Engineer: The target is an antitoxin VbhA domain-containing protein from Gordonia: MSLTFEQQHADLLDRLNPAERRAVSQSFANGILEGWTPTRSDVELLVRHTLGELTEDEYRAQVIAAAAARHR

The starting nanobody, numbered sequentially along its chain, is: QVQLAESGGGLVQPGGSLRLSCSASGGIDSLGSMGWYRQAPGKQRELVASIVGADIVYTNYADSVKGRFTISRDNVEKRVYLEMNNLKPEDTAVYYCNARRRGTEYWGQGTQVTVSS

Predicted structure:
């Protein structure tokens, strides 16, 4: 039995208020329809950015690192 | 601590437009989500629009404002905007800016928007 995106990442998404959760969930739903398979690290990164826990430079660097790891 | 200051409110006729602006200051090394909420007399504060993300942004709107309101942000100036078009009397409220920093939500003092003929 497969879990929905929100069920799979409930622990991360529960840190967000309802508006933030909808926006983050929507962003991943759109990417999945375009053939992207997000990892837990992808979700955590956007959640941390959404909460203002990363500077813009830190966020961009980690996005690049995650993308590079996927090509390996 | 983050300080948020709203501006751009006022009195406008039905069908009119206003643009709200919110500036953030005070120790800003990172900001997360930003948004606009509103509160009419006797009602609970409700979401109007929120914006999440950095280079690619993701927006969320209350159903009552979709197609009429647009949220945007300027990360260099640390501002968030709400473009309000085709305003209706039911849009009358105090509008509040909010933002996330280090897990904490911060709120502005609010700006009054009144839509009346």
């Amino acid at each position: 039995m497969s879990l929905t995106f929100e069920q799979q990442h409930a622990d991360l998404l529960d840190r967000l208020n309802p508006a933030e959760r909808r926006a983050v969930s929507q962003s991943f739903a759109n990417g999945i329809l375009e053939g992207w398979t997000p990892t837990r690290s992808d979700v955590e990164l956007l959640v941390r950015h959404t909460l203002g826990e990363l500077t813009e430079d830190e966020y961009r660097a980690q996005v690049i690192a995650a993308a590079a790891a996927r090509h390996r | 601590q983050v300080q948020l200051a709203e501006s751009g409110g006022g009195l406008v006729q039905p069908g009119g437009s206003l643009r709200l602006s919110c500036s953030a200051s005070g120790g800003i090394d990172s900001l997360g989500s930003m948004g606009w909420y509103r509160q009419a007399p006797g009602k609970q504060r409700e979401l109007v629009a929120s914006i999440v993300g950095a280079d690619i942004v993701y927006t969320n709107y209350a159903d009552s404002v979709k197609g009429r309101f647009t949220i945007s942000r300027d990360n260099v100036e640390k501002r968030v905007y709400l473009e309000m078009n085709n305003l209706k009397p039911e849009d009358t409220a105090v509008y509040y800016c909010n933002a996330r920093r280090r897990g904490t939500e911060y709120w502005g003092q609010g700006t009054q928007v009144t839509v009346s003929s």

Analyst: All structures and binding effects here are computed, not measured.

Engineer: How does V52Y+G53P, in CDR2, alter the interaction?

Analyst: It enhances the predicted interaction. V52 rests against target A23 and T50; the longer Y52 keeps A23, reaches target E20 and hydrogen-bonds to the backbone of target A19. P53 settles against target H49 and may stiffen the loop. Binder D55 loses its salt bridge to target R60, but the pair carries forward as the parent, our running best.

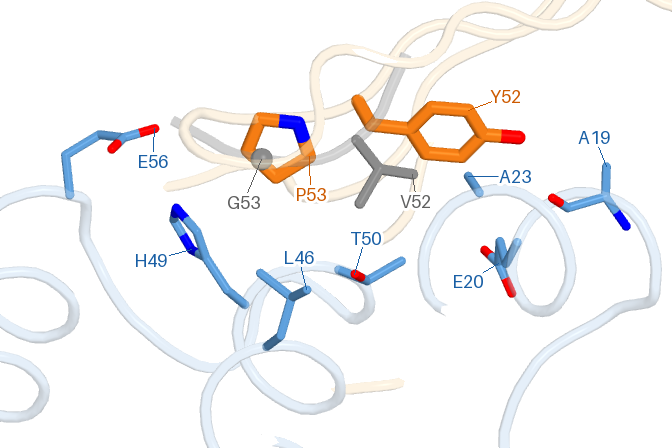
V52Y+G53P near target A19, E20, A23 and H49, with old side chains gray, new ones orange and target residues blue. In every panel, a dashed line is a polar contact in that particular model; the description keeps to bonds found in a majority of the models.

Engineer: Is D29V+D55G a better binder than the parent?

Analyst: No, they are predicted to be on par. CDR1 position 29 only grazes target T55 either way. G55 gives up the aspartate's hydrogen bond and packing with target Y59, suggesting these are dispensable here. The parent stays.

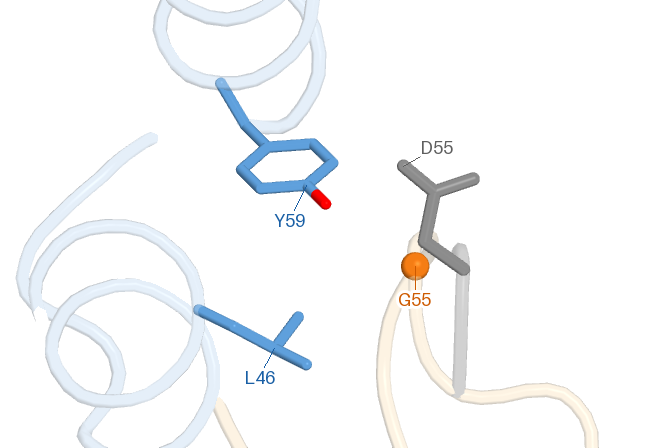
D55G beside target L46 and Y59.

Engineer: Is L31I+Y58V a gain, a loss or neutral?

Analyst: Neutral, by prediction, so neither swap is kept. Binder residue 31 hardly meets the target. In CDR2, V58 retains the tyrosine's contacts with target A23 and Q26 but not R22, so the ring seems optional.

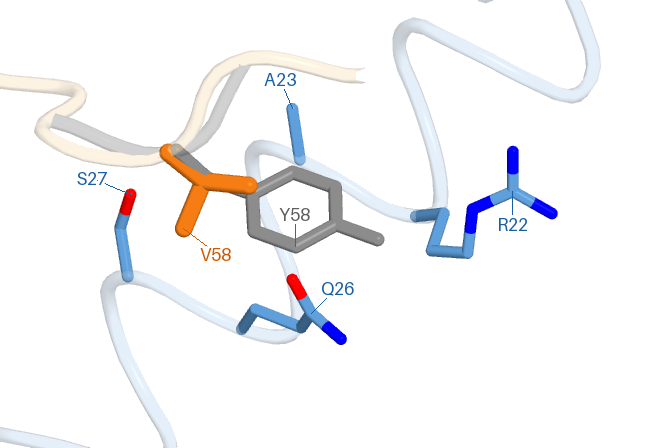
Y58V with target R22, A23, Q26 and S27.

Engineer: Is G32A+S50L tolerated without loss of affinity?

Analyst: No, predicted affinity falls sharply, and no reliable pose emerges. In the parent, G32 lies beside target H49 through G52, and S50 brushes target A19. Added bulk at either position might disturb the fit.

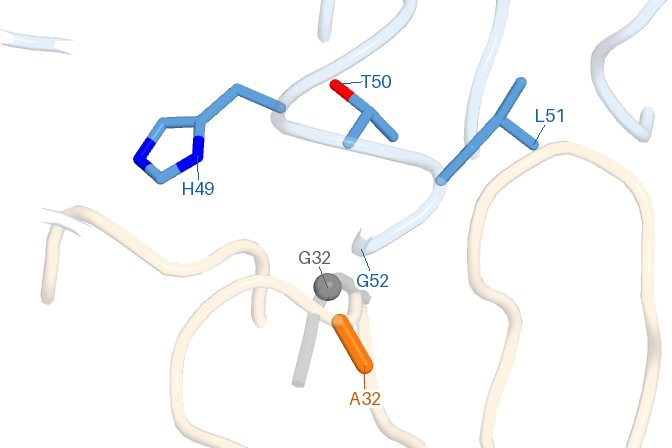
G32A laid onto the parent's pose, beside target H49 through G52.

Engineer: With Y52I+P53G as the only difference, would binding stay the same?

Analyst: Yes, it is expected to stay about level. I52 trades the tyrosine's hydrogen bond for nonpolar contact with target A23, V24 and L46, perhaps offsetting G53's looser contact with target H49. The parent stands.

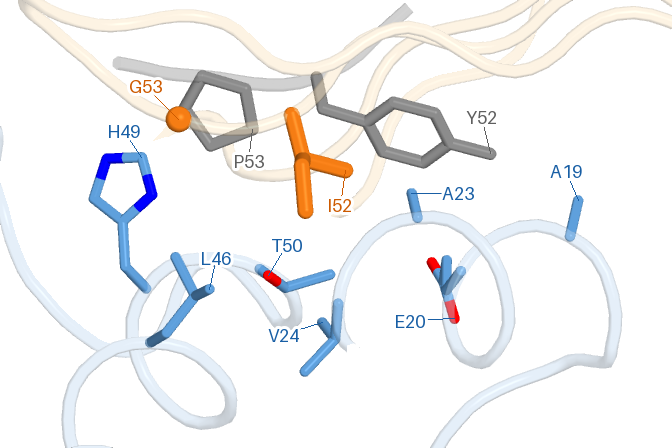
Y52I+P53G among target A19, A23, V24, L46 and H49.

Engineer: In what direction, if any, does S33D+R100Y move binding?

Analyst: Steeply downward in the prediction, with no dependable pose. In the parent, S33 hydrogen-bonds to target E20, and R100 in CDR3 forms a salt bridge with it. The swaps remove a positive partner and bring in a negative charge, probably a poor match for that glutamate.

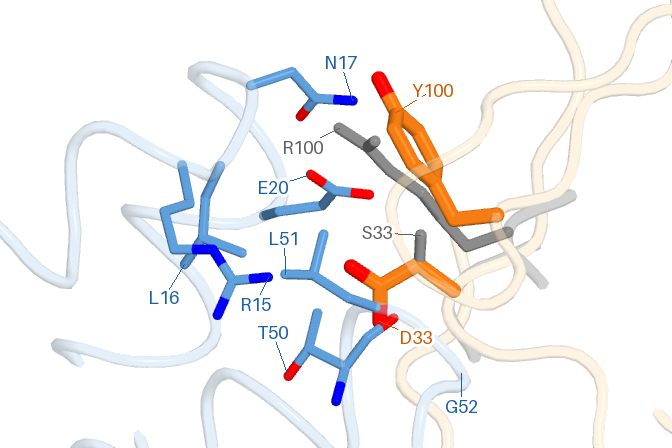
S33D+R100Y laid onto the parent's pose, near target E20, T50 and L51.

Engineer: What does D55S+R101I do to the interaction?

Analyst: The modelled interaction is enhanced. S55 still leans on target Y59, but its hydrogen bond moves to target H49, where a small neutral hydroxyl may fit well. CDR3 residue 101 only skims the target before and after. The contributions cannot be separated, and both swaps enter the parent.

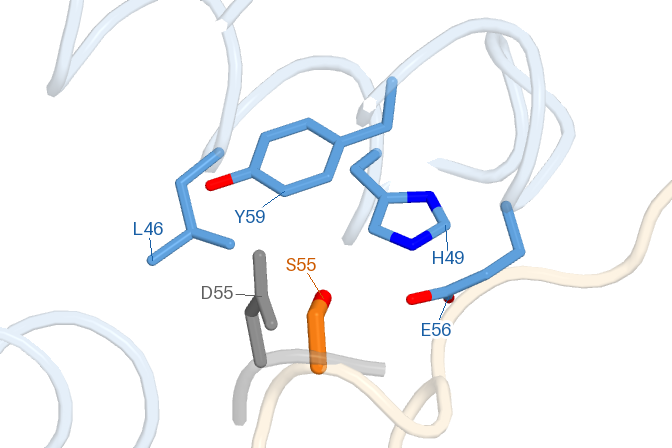
D55S with target L46, H49, E56 and Y59.

Engineer: Does S30D+G103S bind better than this parent?

Analyst: No, it is a poorer binder by prediction. S30 hydrogen-bonds to the backbone of target G52; D30, lacking a hydroxyl donor, does not. S103 in CDR3 adds a bond to target E53, apparently too little compensation.

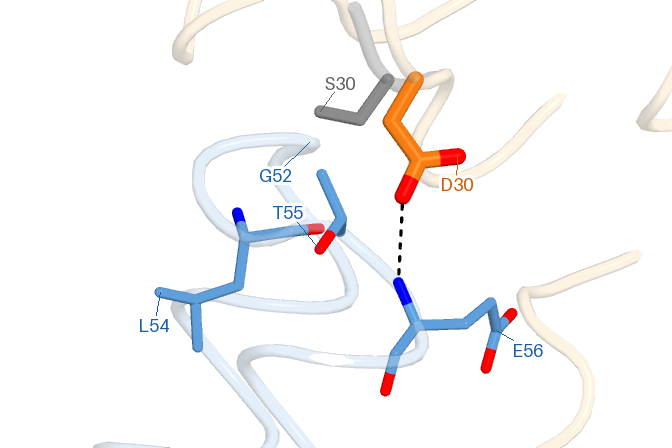
S30D near target G52, L54 and T55.

Engineer: How would you label P53G+S55D: gain, loss or neutral?

Analyst: A large predicted loss. D55 forms a salt bridge with target R60, but both positions lose their hold on target H49, and binder Y52 loses its bond to target A19. A more flexible CDR2 may be settling differently.

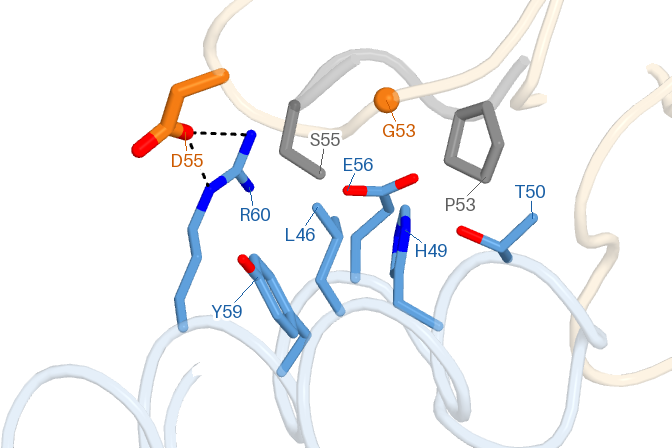
P53G+S55D with target H49, Y59 and R60.

Engineer: Can the binder take S30Q+E105H without losing affinity?

Analyst: No, computed affinity drops. The longer Q30 bonds to the backbone of target E53 instead of G52. In CDR3, H105 loses the glutamate's hydrogen bond to target N17. Either change could be responsible.

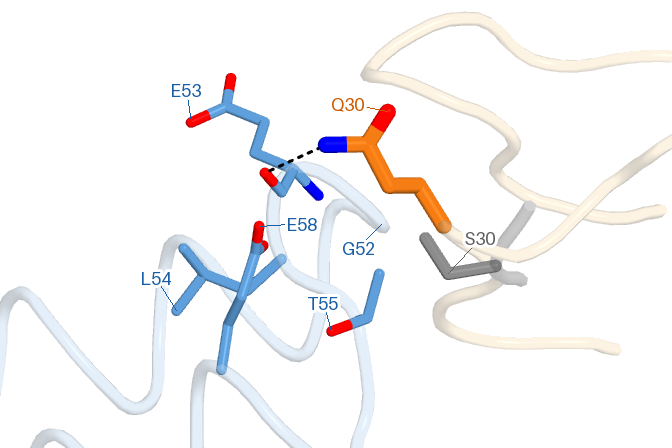
S30Q beside target G52 through T55.

Engineer: If only D29N+G32E changes, does binding remain the same?

Analyst: No, it is predicted to decrease greatly, and the binder cannot be placed with confidence. D29 is peripheral, so I suspect the charged side chain replacing G32, next to the target helix ending at L51.

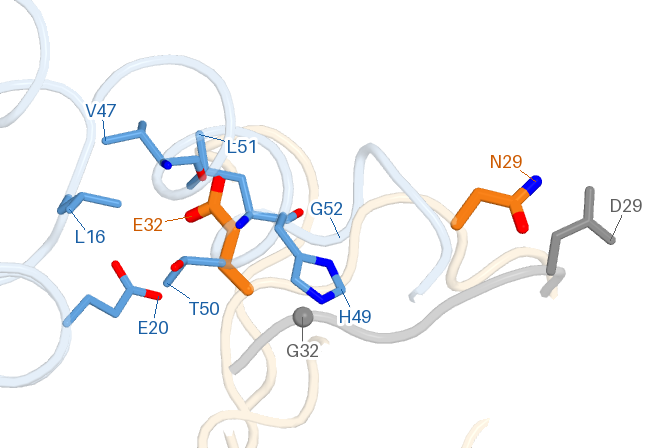
D29N+G32E laid onto the parent's pose, near target E20 and H49 through G52.

Engineer: Which way, if any, does Y58L+R100Y move binding?

Analyst: Far downward, as modelled, leaving the pose uncertain. The parent's Y58 touches target Q26, while R100 pairs with target E20 and lies against target L51. Position 58 accepts valine in an earlier variant, which points toward the missing arginine.

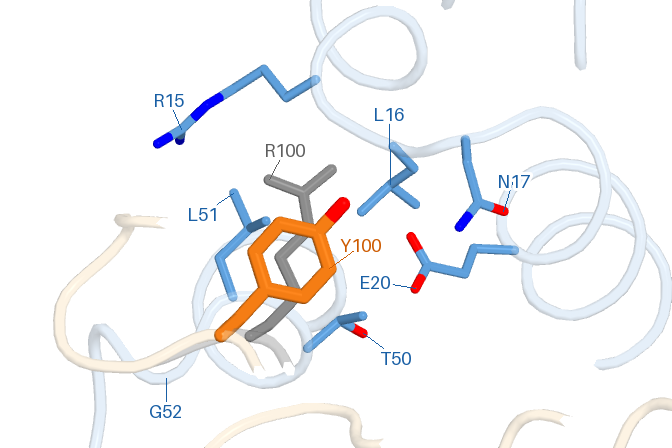
R100Y with target N17, E20 and L51.

Engineer: How does S50G+P53L affect the interaction?

Analyst: The predicted interaction is diminished. G50 loses a faint contact with target A19, while L53 still meets target H49. However, binder S33 and Y52 lose their hydrogen bonds to target E20 and A19, respectively, suggesting a shifted fit.

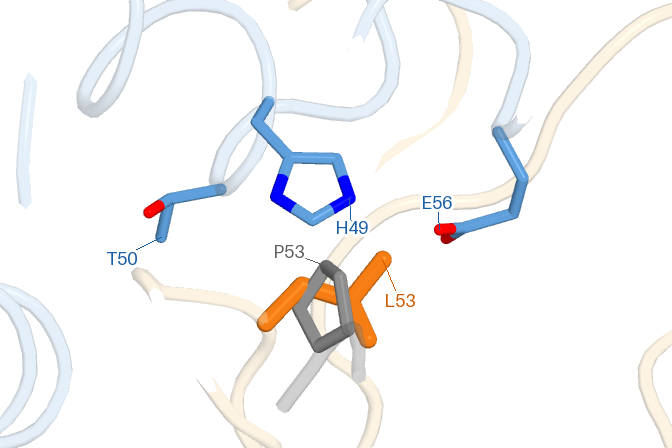
P53L beside target H49, T50 and E56.

Engineer: Is G32Y+I56M a better binder than the parent?

Analyst: No, it is expected to be poorer. M56 in CDR2 keeps the isoleucine's contacts with target A23 and L46 and adds V24. Y32 finds room against target T55, but binder S30 loses its contacts and S33 its bond to target E20, so CDR1 may be displaced.

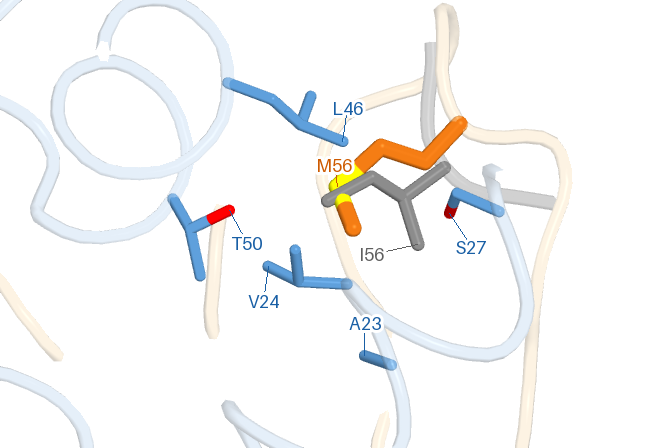
I56M among target A23, V24 and L46.

Engineer: Gain, loss or neutral for P53G+I101Y?

Analyst: A predicted loss. Binder residue 101 stays marginal, while G53 loosens contact with target H49, and binder Y52 again leaves target A19 and E20. Proline plausibly helps aim that tyrosine.

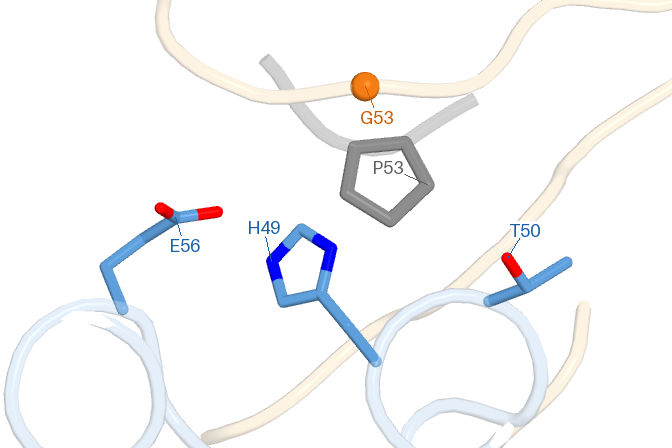
P53G near target H49, T50 and E56.

Engineer: Is G32T+P53L tolerated with affinity intact?

Analyst: No, much of the predicted affinity is lost, and there is no trustworthy pose to explain why. Every variant replacing binder G32 fares worse, though always alongside another swap. Severity does not follow size, so glycine's backbone freedom may matter.

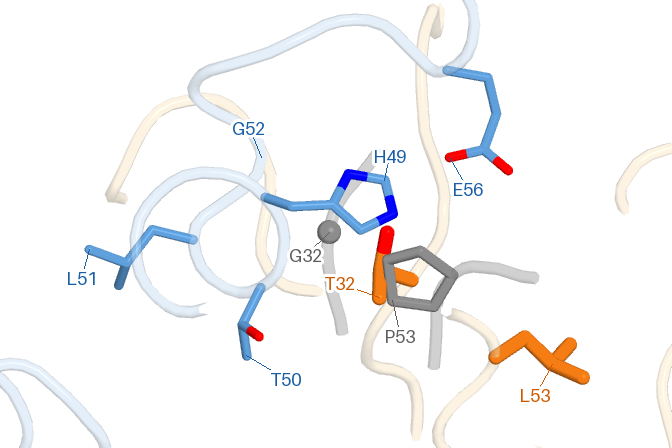
G32T+P53L laid onto the parent's pose, by target H49 through G52.

Engineer: Would binding be unchanged with just Y52V+I56F?

Analyst: No, computed binding decreases. V52 keeps target A23 but loses target A19 and E20. F56 makes no stable contact where isoleucine sits against target A23 and L46; perhaps a rigid ring fits that patch poorly.

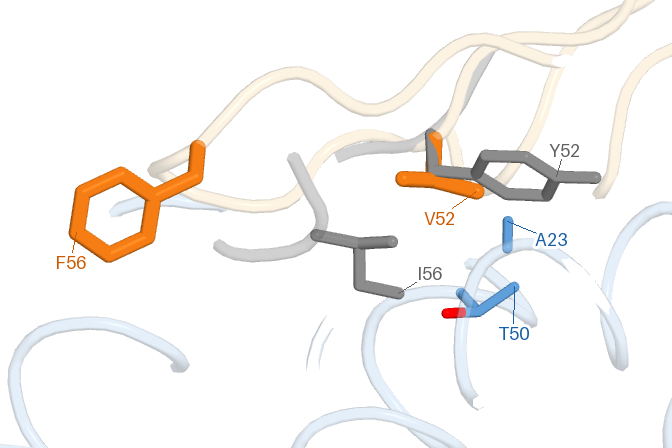
Y52V+I56F near target A23 and T50, with the parent laid onto the new pose.

Engineer: In which direction, if any, does D29N+L31I shift binding?

Analyst: Upward, by prediction, and it becomes the parent. Direct contacts do not explain this: the two positions still only graze target T55 and G52. Binder Y52 and I56 gain contact with target T50, and S55 bonds to target E56, so the effect may be indirect.

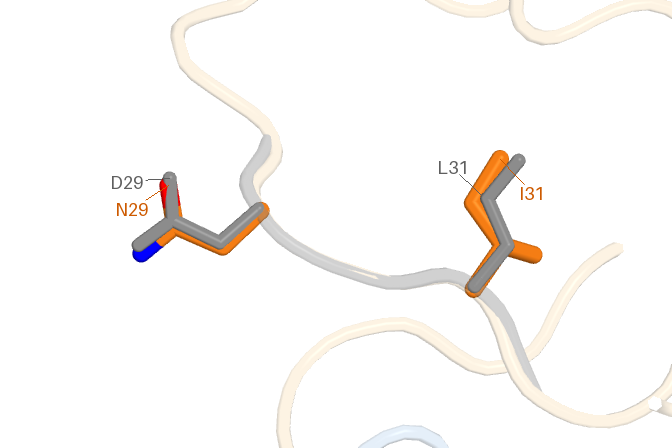
D29N+L31I, with no target residue close enough to be drawn.

Engineer: How does A54Y+R100F alter the interaction?

Analyst: It is greatly diminished in the prediction, and the pose changes. F100 lies against target Y59, R60, V63 and I64, without arginine's salt bridge to target E20. Y54, replacing a barely engaged alanine, covers target A23, V24, S27 and L46. Losing the charge pair may let the binder reorient.

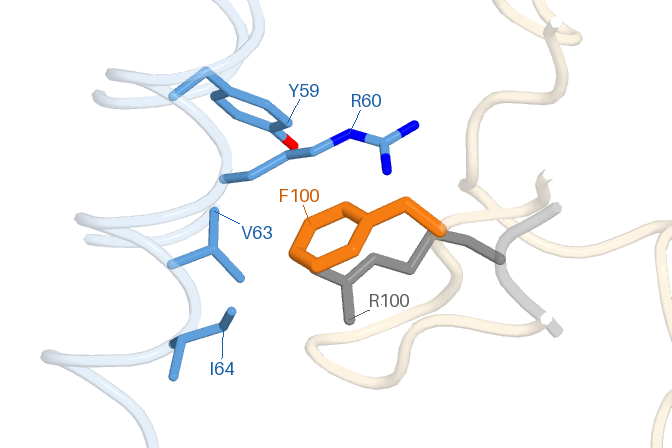
R100F with target Y59, R60, V63 and I64, the parent laid onto the new pose.

Engineer: Which design is best overall?

Analyst: The one carrying D29N+L31I+V52Y+G53P+D55S+R101I. It has a confidently modelled interface and is predicted to bind far better than the start: QVQLAESGGGLVQPGGSLRLSCSASGGINSIGSMGWYRQAPGKQRELVASIYPASIVYTNYADSVKGRFTISRDNVEKRVYLEMNNLKPEDTAVYYCNARIRGTEYWGQGTQVTVSS

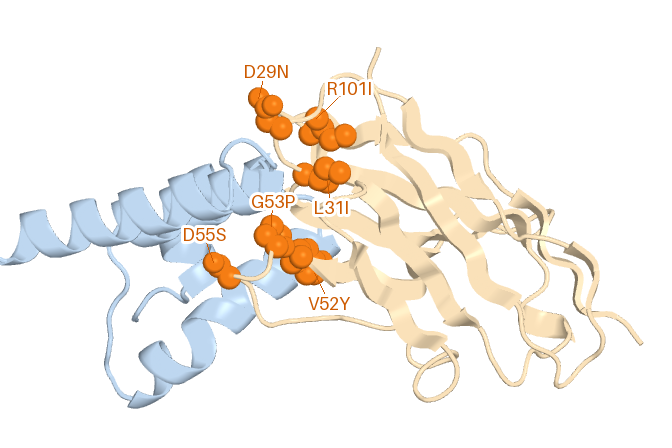
The final complex, with the target pale blue, the binder pale orange and side chains that differ from the start as orange spheres.

Engineer: What does this target want from a binder?

Analyst: The predictions favor a positive charge and a small hydroxyl around target E20, supplied by binder R100 and S33. They also favor binder S30 bonding to the backbone of target G52, and binder E105 accepting a bond from target N17. The backbones of binder S33, R102 and G103 hold target T50 through G52, with glycine preferred nearby at binder position 32.

In CDR2, they favor tyrosine at 52 with proline at 53, although isoleucine with glycine does comparably in an earlier parent. Position 55 suits a small polar side chain near target E56 and Y59, and 56 an aliphatic one against target L46 and T50. Binder position 58 seems more forgiving.

They disfavor aromatics at binder position 100, replacing binder G32 or S30, and removing P53 while keeping Y52. Since all swaps come in pairs, each single-position preference remains an inference.